The target is a DUF3291 domain-containing protein from an unclassified Sphingomonas. The site considered here combines several helices, neighbouring strands and a loop toward the end of the chain.

Target sequence: MTASFVLSVTRFRVRSLRFLPFFMIHAQRSLVQIRRAEGYLGGALRHDRDHAYWTASVWRNEAALLAYVTSGAHRSAMPKMTEWGDEASTVRWDQDSAALPSWPEAIERMRRDGRAMPLRHPGSAHAALAFADSEPAQMARI

The starting design is a 74-residue minibinder that cannot be confidently placed on the target: SVKLSKKGKYYYKKLKKAVEKYKKENSNETLINVVKYMQRLADFVDDVQEMLELLSEIMGDEDKARELMAYDFI

Co-folded model of the target and the binder:
Amino acid sequence: MTASFVLSVTRFRVRSLRFLPFFMIHAQRSLVQIRRAEGYLGGALRHDRDHAYWTASVWRNEAALLAYVTSGAHRSAMPKMTEWGDEASTVRWDQDSAALPSWPEAIERMRRDGRAMPLRHPGSAHAALAFADSEPAQMARI
Amino acid sequence: SVKLSKKGKYYYKKLKKAVEKYKKENSNETLINVVKYMQRLADFVDDVQEMLELLSEIMGDEDKARELMAYDFI
């Protein structure tokens, strides 16, 4: 039995485009944080044409992931995300390799196993993760 | 057991009450309040495992505590 890596995928969408610039500032600060995080092994970003923002990241272990999400800029952004978003979800799983998922796999796992984050102003698709398919507008490695 | 400062004990108590209210109401707003006090308590806990222990104790369920701590927007 080899040690497992932890994969984390998030999806977030602002409830109004007026919040998008502010969201992107906080997302950028979280990216600065993640690149320096102990146990971070790699990640990728995807912005969809419907303005959903996806991240995928791979971690040496669960403790590394939990330390990242609960500290620094990421932690400071959380209250704003609950106010600005109308859809937000996360999914994570263990795997034998540090390979990032393809975006089709990440999206499938989100639909199948994802969990909705609490939001102050959830949209109608939020709780059931009934988000529509959307074409990517931009993809990048972190 | 995890040793908490005076401010840490205050937020532990607040978090415990927030969880009790969430268990009764099972509402989106009460869950957001749980997340709020979890984050505030985290300022007074030096270690992720200690934080997980405290949250597990308060929630009565380690799996739910792990799930809540792993929630991520970005």

All structures and outcomes here are computed predictions, and nothing has been measured. Each candidate makes replacements in the best binder so far, called the reference.

Q: Could you tell me whether Val48 to Ser, Ala70 to Glu, Asp72 to Glu and Phe73 to Gln improve affinity? The first two sit in binder helices 3 and 4 and the others in its tail loop, all without reliable contacts.

A: No, predicted affinity drops. This candidate also lacks a dependable pose, so contacts cannot explain the decline.

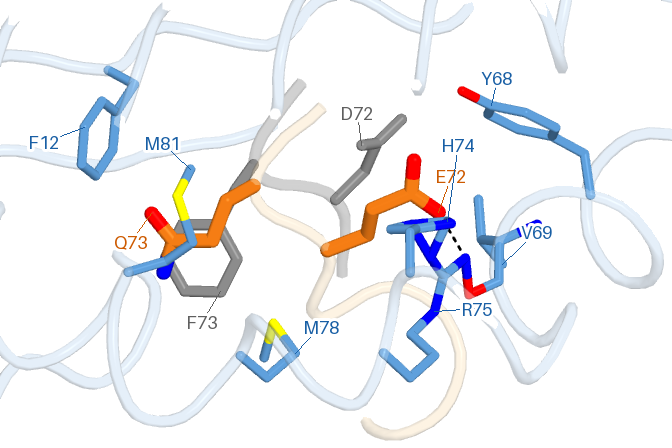
Phe73 to Gln and Asp72 to Glu are shown with old side chains in gray, new ones in orange, and target residues including Phe12, His74 and Met78 in blue. Dashes in these pictures mark polar contacts in a single prediction; the text counts only contacts that most of the models share.

Q: Would you keep or drop a candidate with Gln39 to Ile in helix 2, Arg66 to Glu and Glu67 to Trp in helix 4, and Phe73 to Leu? None of the old residues has an established partner.

A: Drop it; predicted binding suffers. Placement remains too uncertain to suggest why, and the starting design stays the reference.

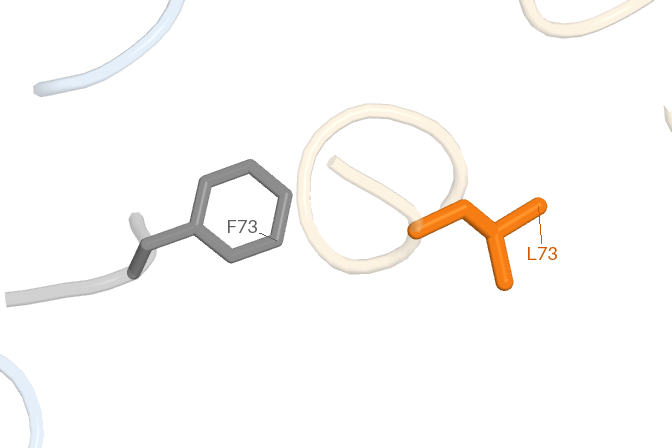
Phe73 to Leu is shown with the old binder laid onto the new pose and no target residue near enough to draw.

Q: Do Asn28 to Asp in helix 2 and Tyr71 to Met in the tail give better affinity than the reference has? Neither old residue has trustworthy contacts.

A: Yes, far better predicted affinity, and this becomes the reference. Asp28 rests against target Pro118 and hydrogen-bonds to the backbone of target Leu119, while Met71 lies on target Met117 and Pro118. A hydrogen-bond acceptor and a flexible nonpolar chain plausibly secure this loop together, though their contributions cannot be separated.

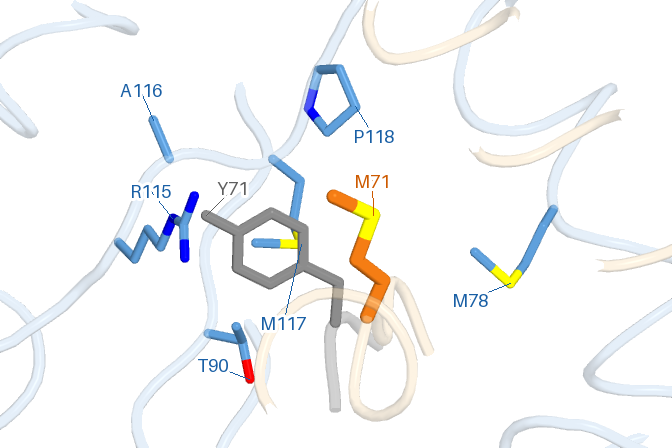
Tyr71 to Met is shown with target residues including Met78, Met117 and Pro118.

Q: Is a candidate with Asp72 to Ala and Ile74 to Val expected to keep, gain or lose binding? Asp72 touches target Thr10 and Val69 and hydrogen-bonds to target His74. The binder's terminal Ile74 meets target Ala27, Ser30 and Tyr53.

A: It is expected to lose a great deal. The pose changes, Ala72 has no lasting contact, and Val74 reaches only target Thr10. Shortening both side chains probably removes polar and nonpolar support for the tail.

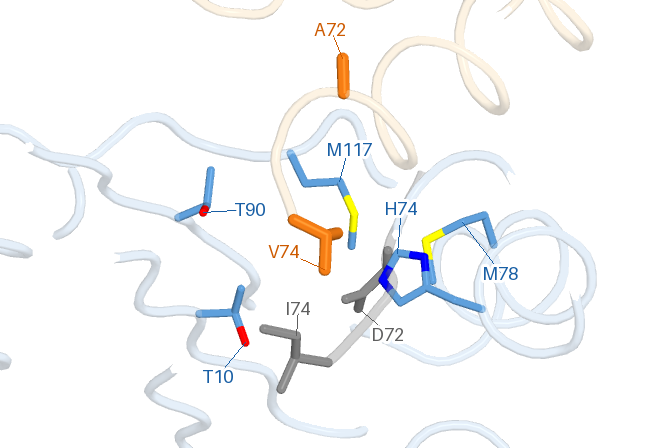
Ile74 to Val and Asp72 to Ala are shown near target Thr10, His74 and Met78, with the old binder laid onto the new pose.

Q: Does Ile74 to Met alone gain or lose affinity? The isoleucine lies against target Ala27, Ser30 and Tyr53.

A: It gains predicted affinity and is carried forward. Met74 settles against target Phe23, His26, Ala27 and Met81, and its backbone hydrogen-bonds to target His74. The longer, unbranched chain seems better able to reach this largely nonpolar patch between helices.

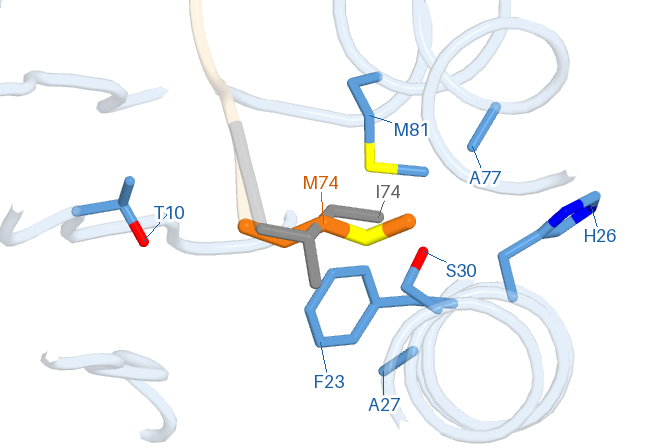
Ile74 to Met is shown with target residues including Phe23, His26, Ala27 and Met81.

Q: Could you say whether Asp28 to Glu and Asp72 to Ser improve affinity? These aspartates hydrogen-bond to the target's Leu119 backbone and His74, respectively.

A: No, predicted affinity drops sharply. In an altered pose, Glu28 merely brushes target Ala67, Thr70 and Ser71, and the Ser72 backbone bonds to target Arg92. The loss of both original hydrogen bonds suggests that aspartate's geometry matters at one or both positions.

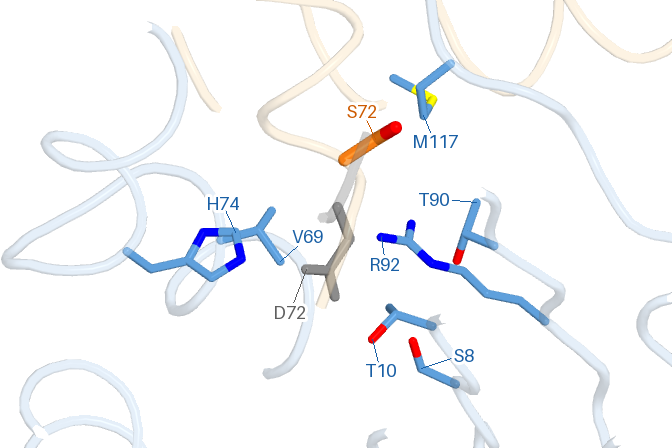
Asp72 to Ser is shown with target residues including Thr10, His74 and Arg92.

Q: Would you keep or drop Leu31 to Met, Ile32 to His, Ala70 to Arg and Phe73 to Tyr? Leu31 touches target Pro118, Ile32 covers target Thr82 and Pro118 through Arg120, and Ala70 meets target Arg92. Phe73 nestles among target residues including Phe12, Met78, Met81 and Met117.

A: Drop them; predicted binding suffers badly, and no reliable pose remains. Histidine may be too polar at 32, or Arg70 may repel target Arg92, but no single replacement can be blamed.

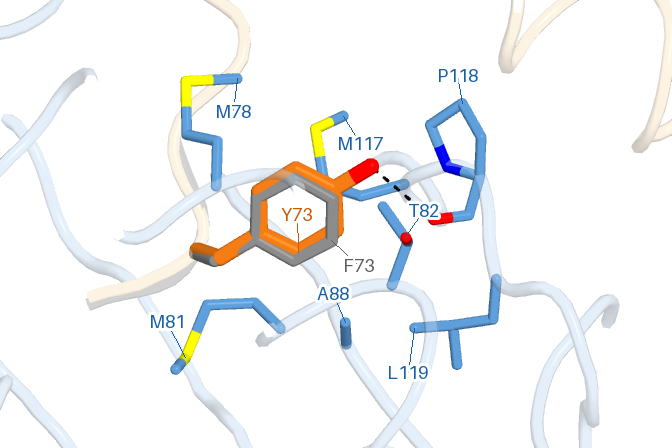
Phe73 to Tyr is shown with target residues including Met78, Met81 and Pro118.

Q: Do Asp43 to Pro, Arg66 to Ser, Glu67 to Ala and Asp72 to Glu give better affinity? Salt bridges join Asp43 to target Arg75, Arg66 to target Glu62, and Glu67 to target Arg92 and Arg115. Asp72 bonds to target His74.

A: No, far poorer predicted affinity, with no dependable placement. Removing those charge pairs could be costly, and proline may also distort helix 2.

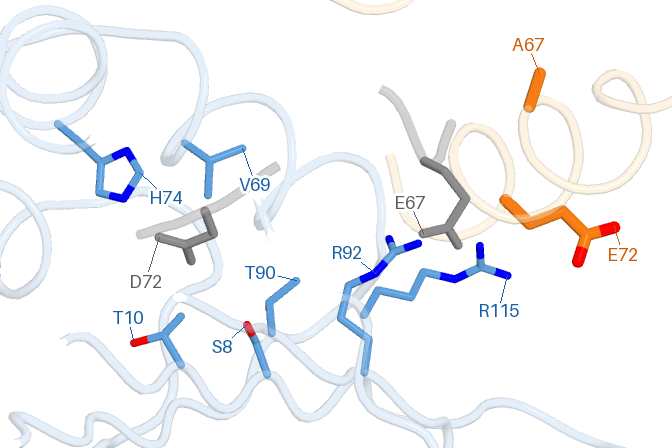
Asp72 to Glu and Glu67 to Ala are laid onto the earlier pose, near target His74, Arg92 and Arg115.

Q: Should we expect Gln39 to Asn, Glu67 to Asp, Phe73 to Tyr and Met74 to Phe to keep, gain or lose binding? Gln39 hydrogen-bonds with target Arg75, and Glu67 pairs with target Arg92 and Arg115. Phe73 and Met74 occupy nonpolar patches that share target Met81.

A: Expect a gain; all four enter the reference. Tyr73 keeps the phenylalanine's partners, adds target Leu119, and hydrogen-bonds to the target's Pro118 backbone. Phe74 keeps the methionine's contacts and also presses against target Ser30, His74, Ala77 and Met78.

Asn39 touches target Arg75 without the hydrogen bonds, while Asp67 retains the bridge to target Arg92 and bonds through its backbone to target Arg115. Elsewhere, binder Met69 now meets target Leu66 and Thr70, and binder Arg66 loses its packing against target Glu62. Fuller aromatic packing and the tyrosine hydroxyl are plausible reasons for the gain, though neither is tested alone.

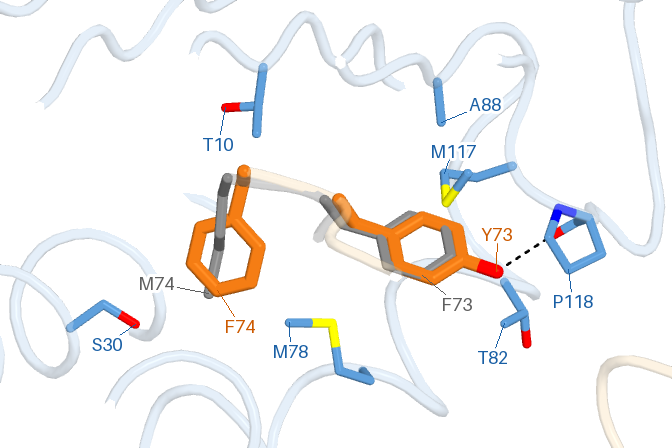
Met74 to Phe and Phe73 to Tyr are shown with target residues including Ser30, Met78 and Pro118.

Q: Does Glu29 to Asp gain or lose affinity? This helix 2 glutamate has no lasting contact with the target.

A: Neither; predicted affinity is essentially unchanged, and the reference stands. Asp29 forms a salt bridge with target Arg120, perhaps worth little because water competes for both charges.

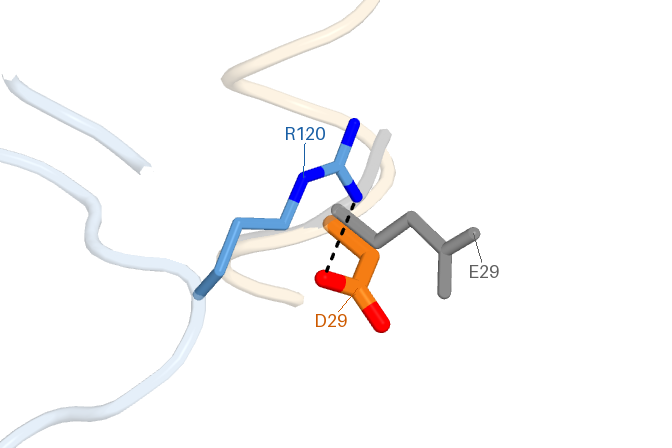
Glu29 to Asp is shown with target Arg120.

Q: Can you tell me whether Asp72 to Arg and Tyr73 to Ala improve affinity? Asp72 bonds to target His74, and Tyr73 fills the target's methionine-rich pocket.

A: No, predicted affinity drops steeply. Arg72 still touches target Thr10, Val69 and His74, but its hydrogen bonds go to target Ser8 and Ser57. Ala73 bonds through its backbone to target His74 and retains only target Met81 from the pocket. The new bonds probably cannot make up for the missing ring, although the charge reversal may also hurt.

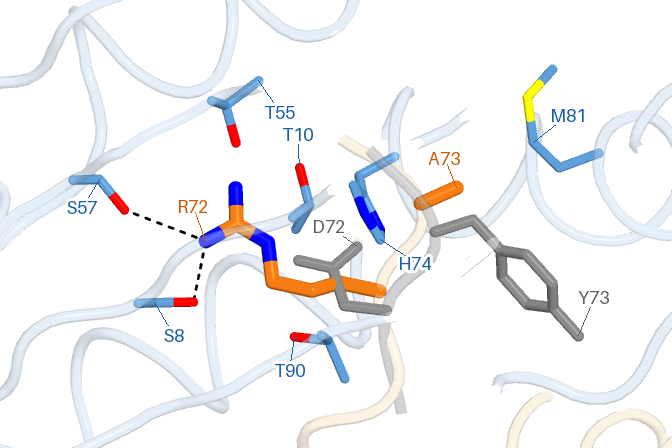
Asp72 to Arg and Tyr73 to Ala are shown with target residues including Ser8, Ser57, His74 and Met81.

Q: Would you keep or drop Asp43 to Glu with Gln49 to Met? In the current reference, neither residue, in helices 2 and 3 respectively, consistently reaches the target.

A: Either way; predicted binding hardly shifts, so the reference stays. Glu43 grazes target Arg75 and Met49 grazes target Ala63, contacts apparently too marginal to matter.

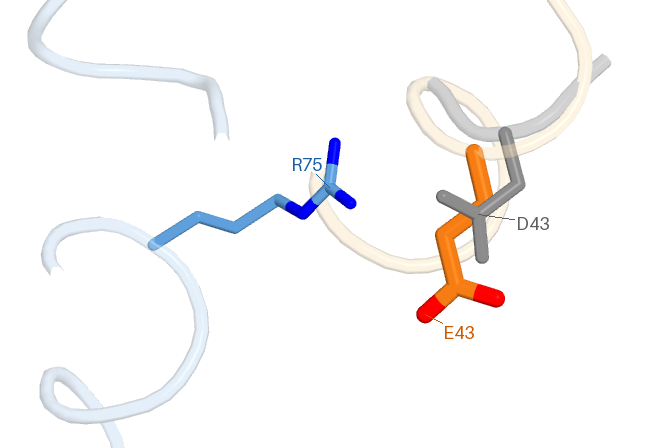
Asp43 to Glu is shown with target Arg75.

Q: Do Leu31 to Lys, Ala42 to Pro, Tyr73 to Asp and Phe74 to Met give better affinity? Leu31 leans on target Pro118, Ala42 skims target Thr70, and both aromatic rings contact target Met78 and Met81, among others.

A: No, much poorer predicted affinity, and the binder cannot be placed reliably. Likely contributors include charges at nonpolar contacts, the loss of both rings and a proline within helix 2.

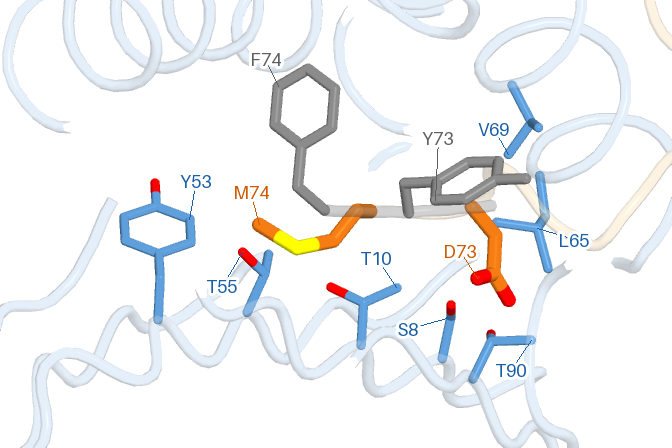
Tyr73 to Asp and Phe74 to Met are laid onto the earlier pose, near target Thr10, Tyr53 and Val69.

Q: Are Ile32 to Leu, Val35 to Phe, Asn39 to Ser and Arg66 to Asp expected to keep, gain or lose binding? Ile32 covers target Thr82 and the Pro118 loop, while Val35 has no regular partner. Asn39 touches target Arg75, and Arg66 pairs with target Glu62.

A: They are expected to lose heavily. Leu32 keeps the same partners and Phe35 adds target Met78 and Thr82, but Ser39 scarcely reaches target Arg75, and Asp66 puts a negative charge beside target Glu62. Binder Asp28 also loses its bond to target Leu119, and binder Asp67 its bridge to target Arg92. Repulsion and disturbed polar contacts may outweigh the added packing.

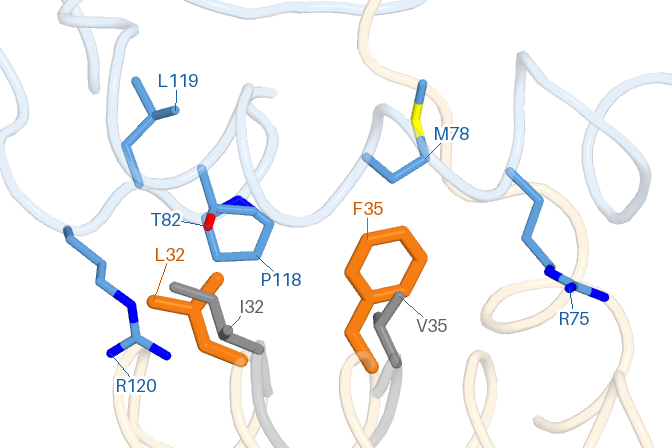
Ile32 to Leu and Val35 to Phe are shown with target residues including Met78, Thr82 and Pro118.

Q: Does a candidate with Asp28 to Tyr, Glu29 to Gln, Val35 to Leu and Ala70 to Asn gain or lose affinity? Asp28 bonds to the target's Leu119 backbone, Ala70 touches target Arg92, and the other two lack lasting contacts.

A: It loses much of its predicted affinity, along with any dependable pose. Giving up the aspartate's hydrogen bond or crowding position 70 could be responsible, but there are no new contacts to check this against.

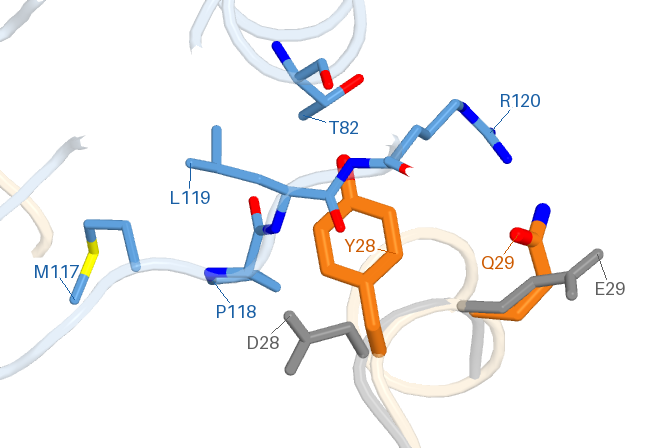
Asp28 to Tyr and Glu29 to Gln are laid onto the earlier pose, near target Pro118, Leu119 and Arg120.

Q: Could you tell me whether Leu31 to Met alone improves affinity? The leucine rests on target Pro118.

A: No, predicted affinity is roughly steady, and the reference keeps leucine. Met31 touches the same proline, although binder Phe74 loses its backbone bond to target His74. Either nonpolar chain seems adequate, which suggests that the earlier loss involving Met31 depends on its companion replacements.

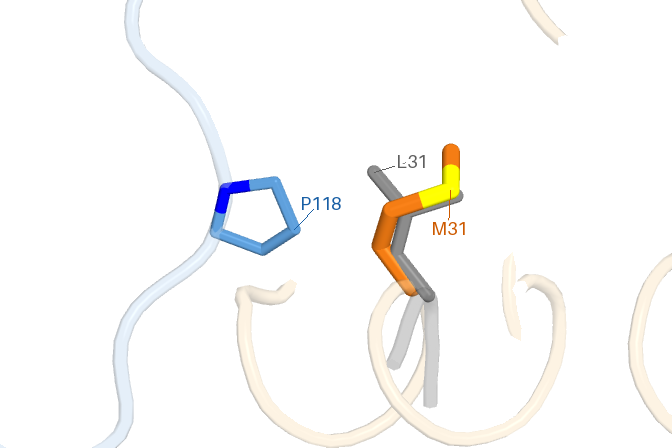
Leu31 to Met is shown with target Pro118.

Q: Would you keep or drop Glu29 to Lys, Ile32 to Gln, Met38 to Asp and Ala70 to Glu? Ile32 lies against target Thr82 and the Pro118 loop, and Ala70 against target Arg92. The others have no regular partners.

A: Drop them; predicted binding suffers severely, and the pose becomes unreliable. A polar residue at 32 and a larger one at 70 again accompany a large loss, so either may fit poorly. Lys29 could also repel target Arg120.

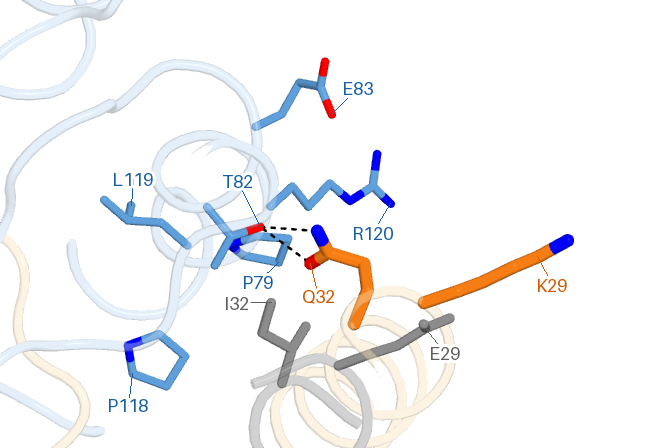
Ile32 to Gln and Glu29 to Lys are shown with target residues including Thr82, Pro118 and Arg120.

Q: Does Met38 to Lys give better affinity than the reference has? This helix 2 methionine makes no consistent target contact.

A: No, about equal predicted affinity, and the replacement is not carried forward. Lys38 only brushes target Thr70, suggesting that this position is peripheral to the interface.

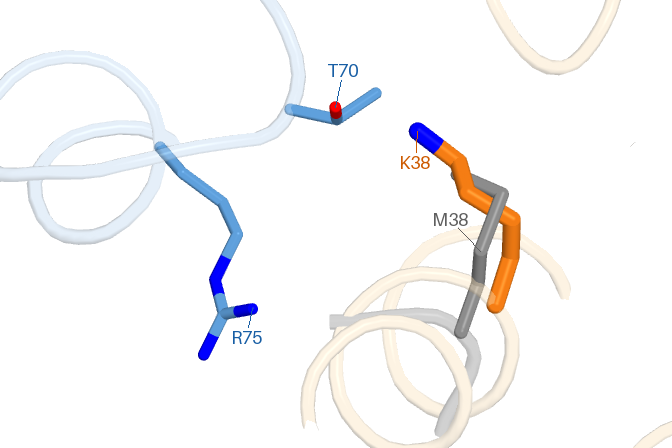
Met38 to Lys is shown with target Thr70 and Arg75.

The best design overall carries Asn28 to Asp, Gln39 to Asn, Glu67 to Asp, Tyr71 to Met, Phe73 to Tyr and Ile74 to Phe. It has a confidently modelled interface and is predicted to bind far better than the start.

Final sequence: SVKLSKKGKYYYKKLKKAVEKYKKENSDETLINVVKYMNRLADFVDDVQEMLELLSEIMGDEDKARDLMAMDYF

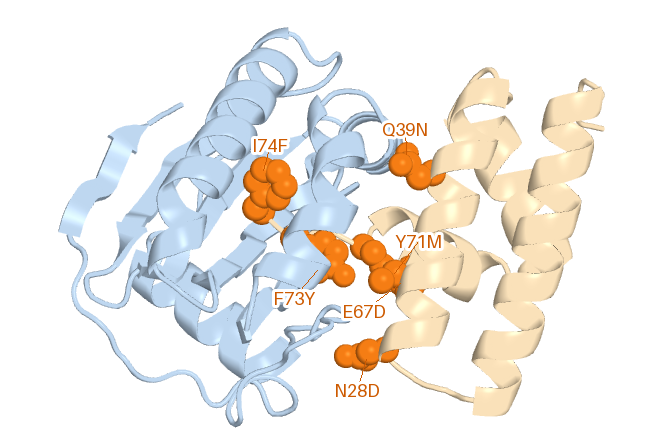
The whole final complex is shown with the target in pale blue, the binder in pale orange and side chains that differ from the start as orange spheres.

Against this target, the predictions favor a binder whose tail carries much of the interface. Flexible, nonpolar Met71 covers target Met117 and Pro118, and short, acidic Asp72 bonds to target His74. Tyr73 fills the pocket around target Phe12, Met78 and Met81 while bonding to the target's Pro118 backbone. Position 74 suits a large nonpolar side chain, such as phenylalanine, that reaches target Phe23 and His26. It is the only position where a lone replacement yields a predicted gain, so the other preferences rest mostly on contacts and combined changes.

On helix 2, the predictions favor aspartate at 28 for the target's Leu119 backbone, nonpolar residues at 31 and 32 for target Pro118, and Asn39 beside target Arg75. Binder Val48 and Met69 add nonpolar contact around target Leu66. On helix 4, a positive charge at 66 complements target Glu62, while an acid at 67 and a small residue at 70 suit target Arg92.

The changes to avoid are those that accompany large predicted losses: shrinking the tail's anchors, replacing Asp28 or Asp72, putting polar groups at nonpolar contacts, enlarging Ala70, bringing like charges together and placing proline in helix 2. The replacements tried at peripheral positions 29, 38, 43 and 49 bring no clear predicted benefit.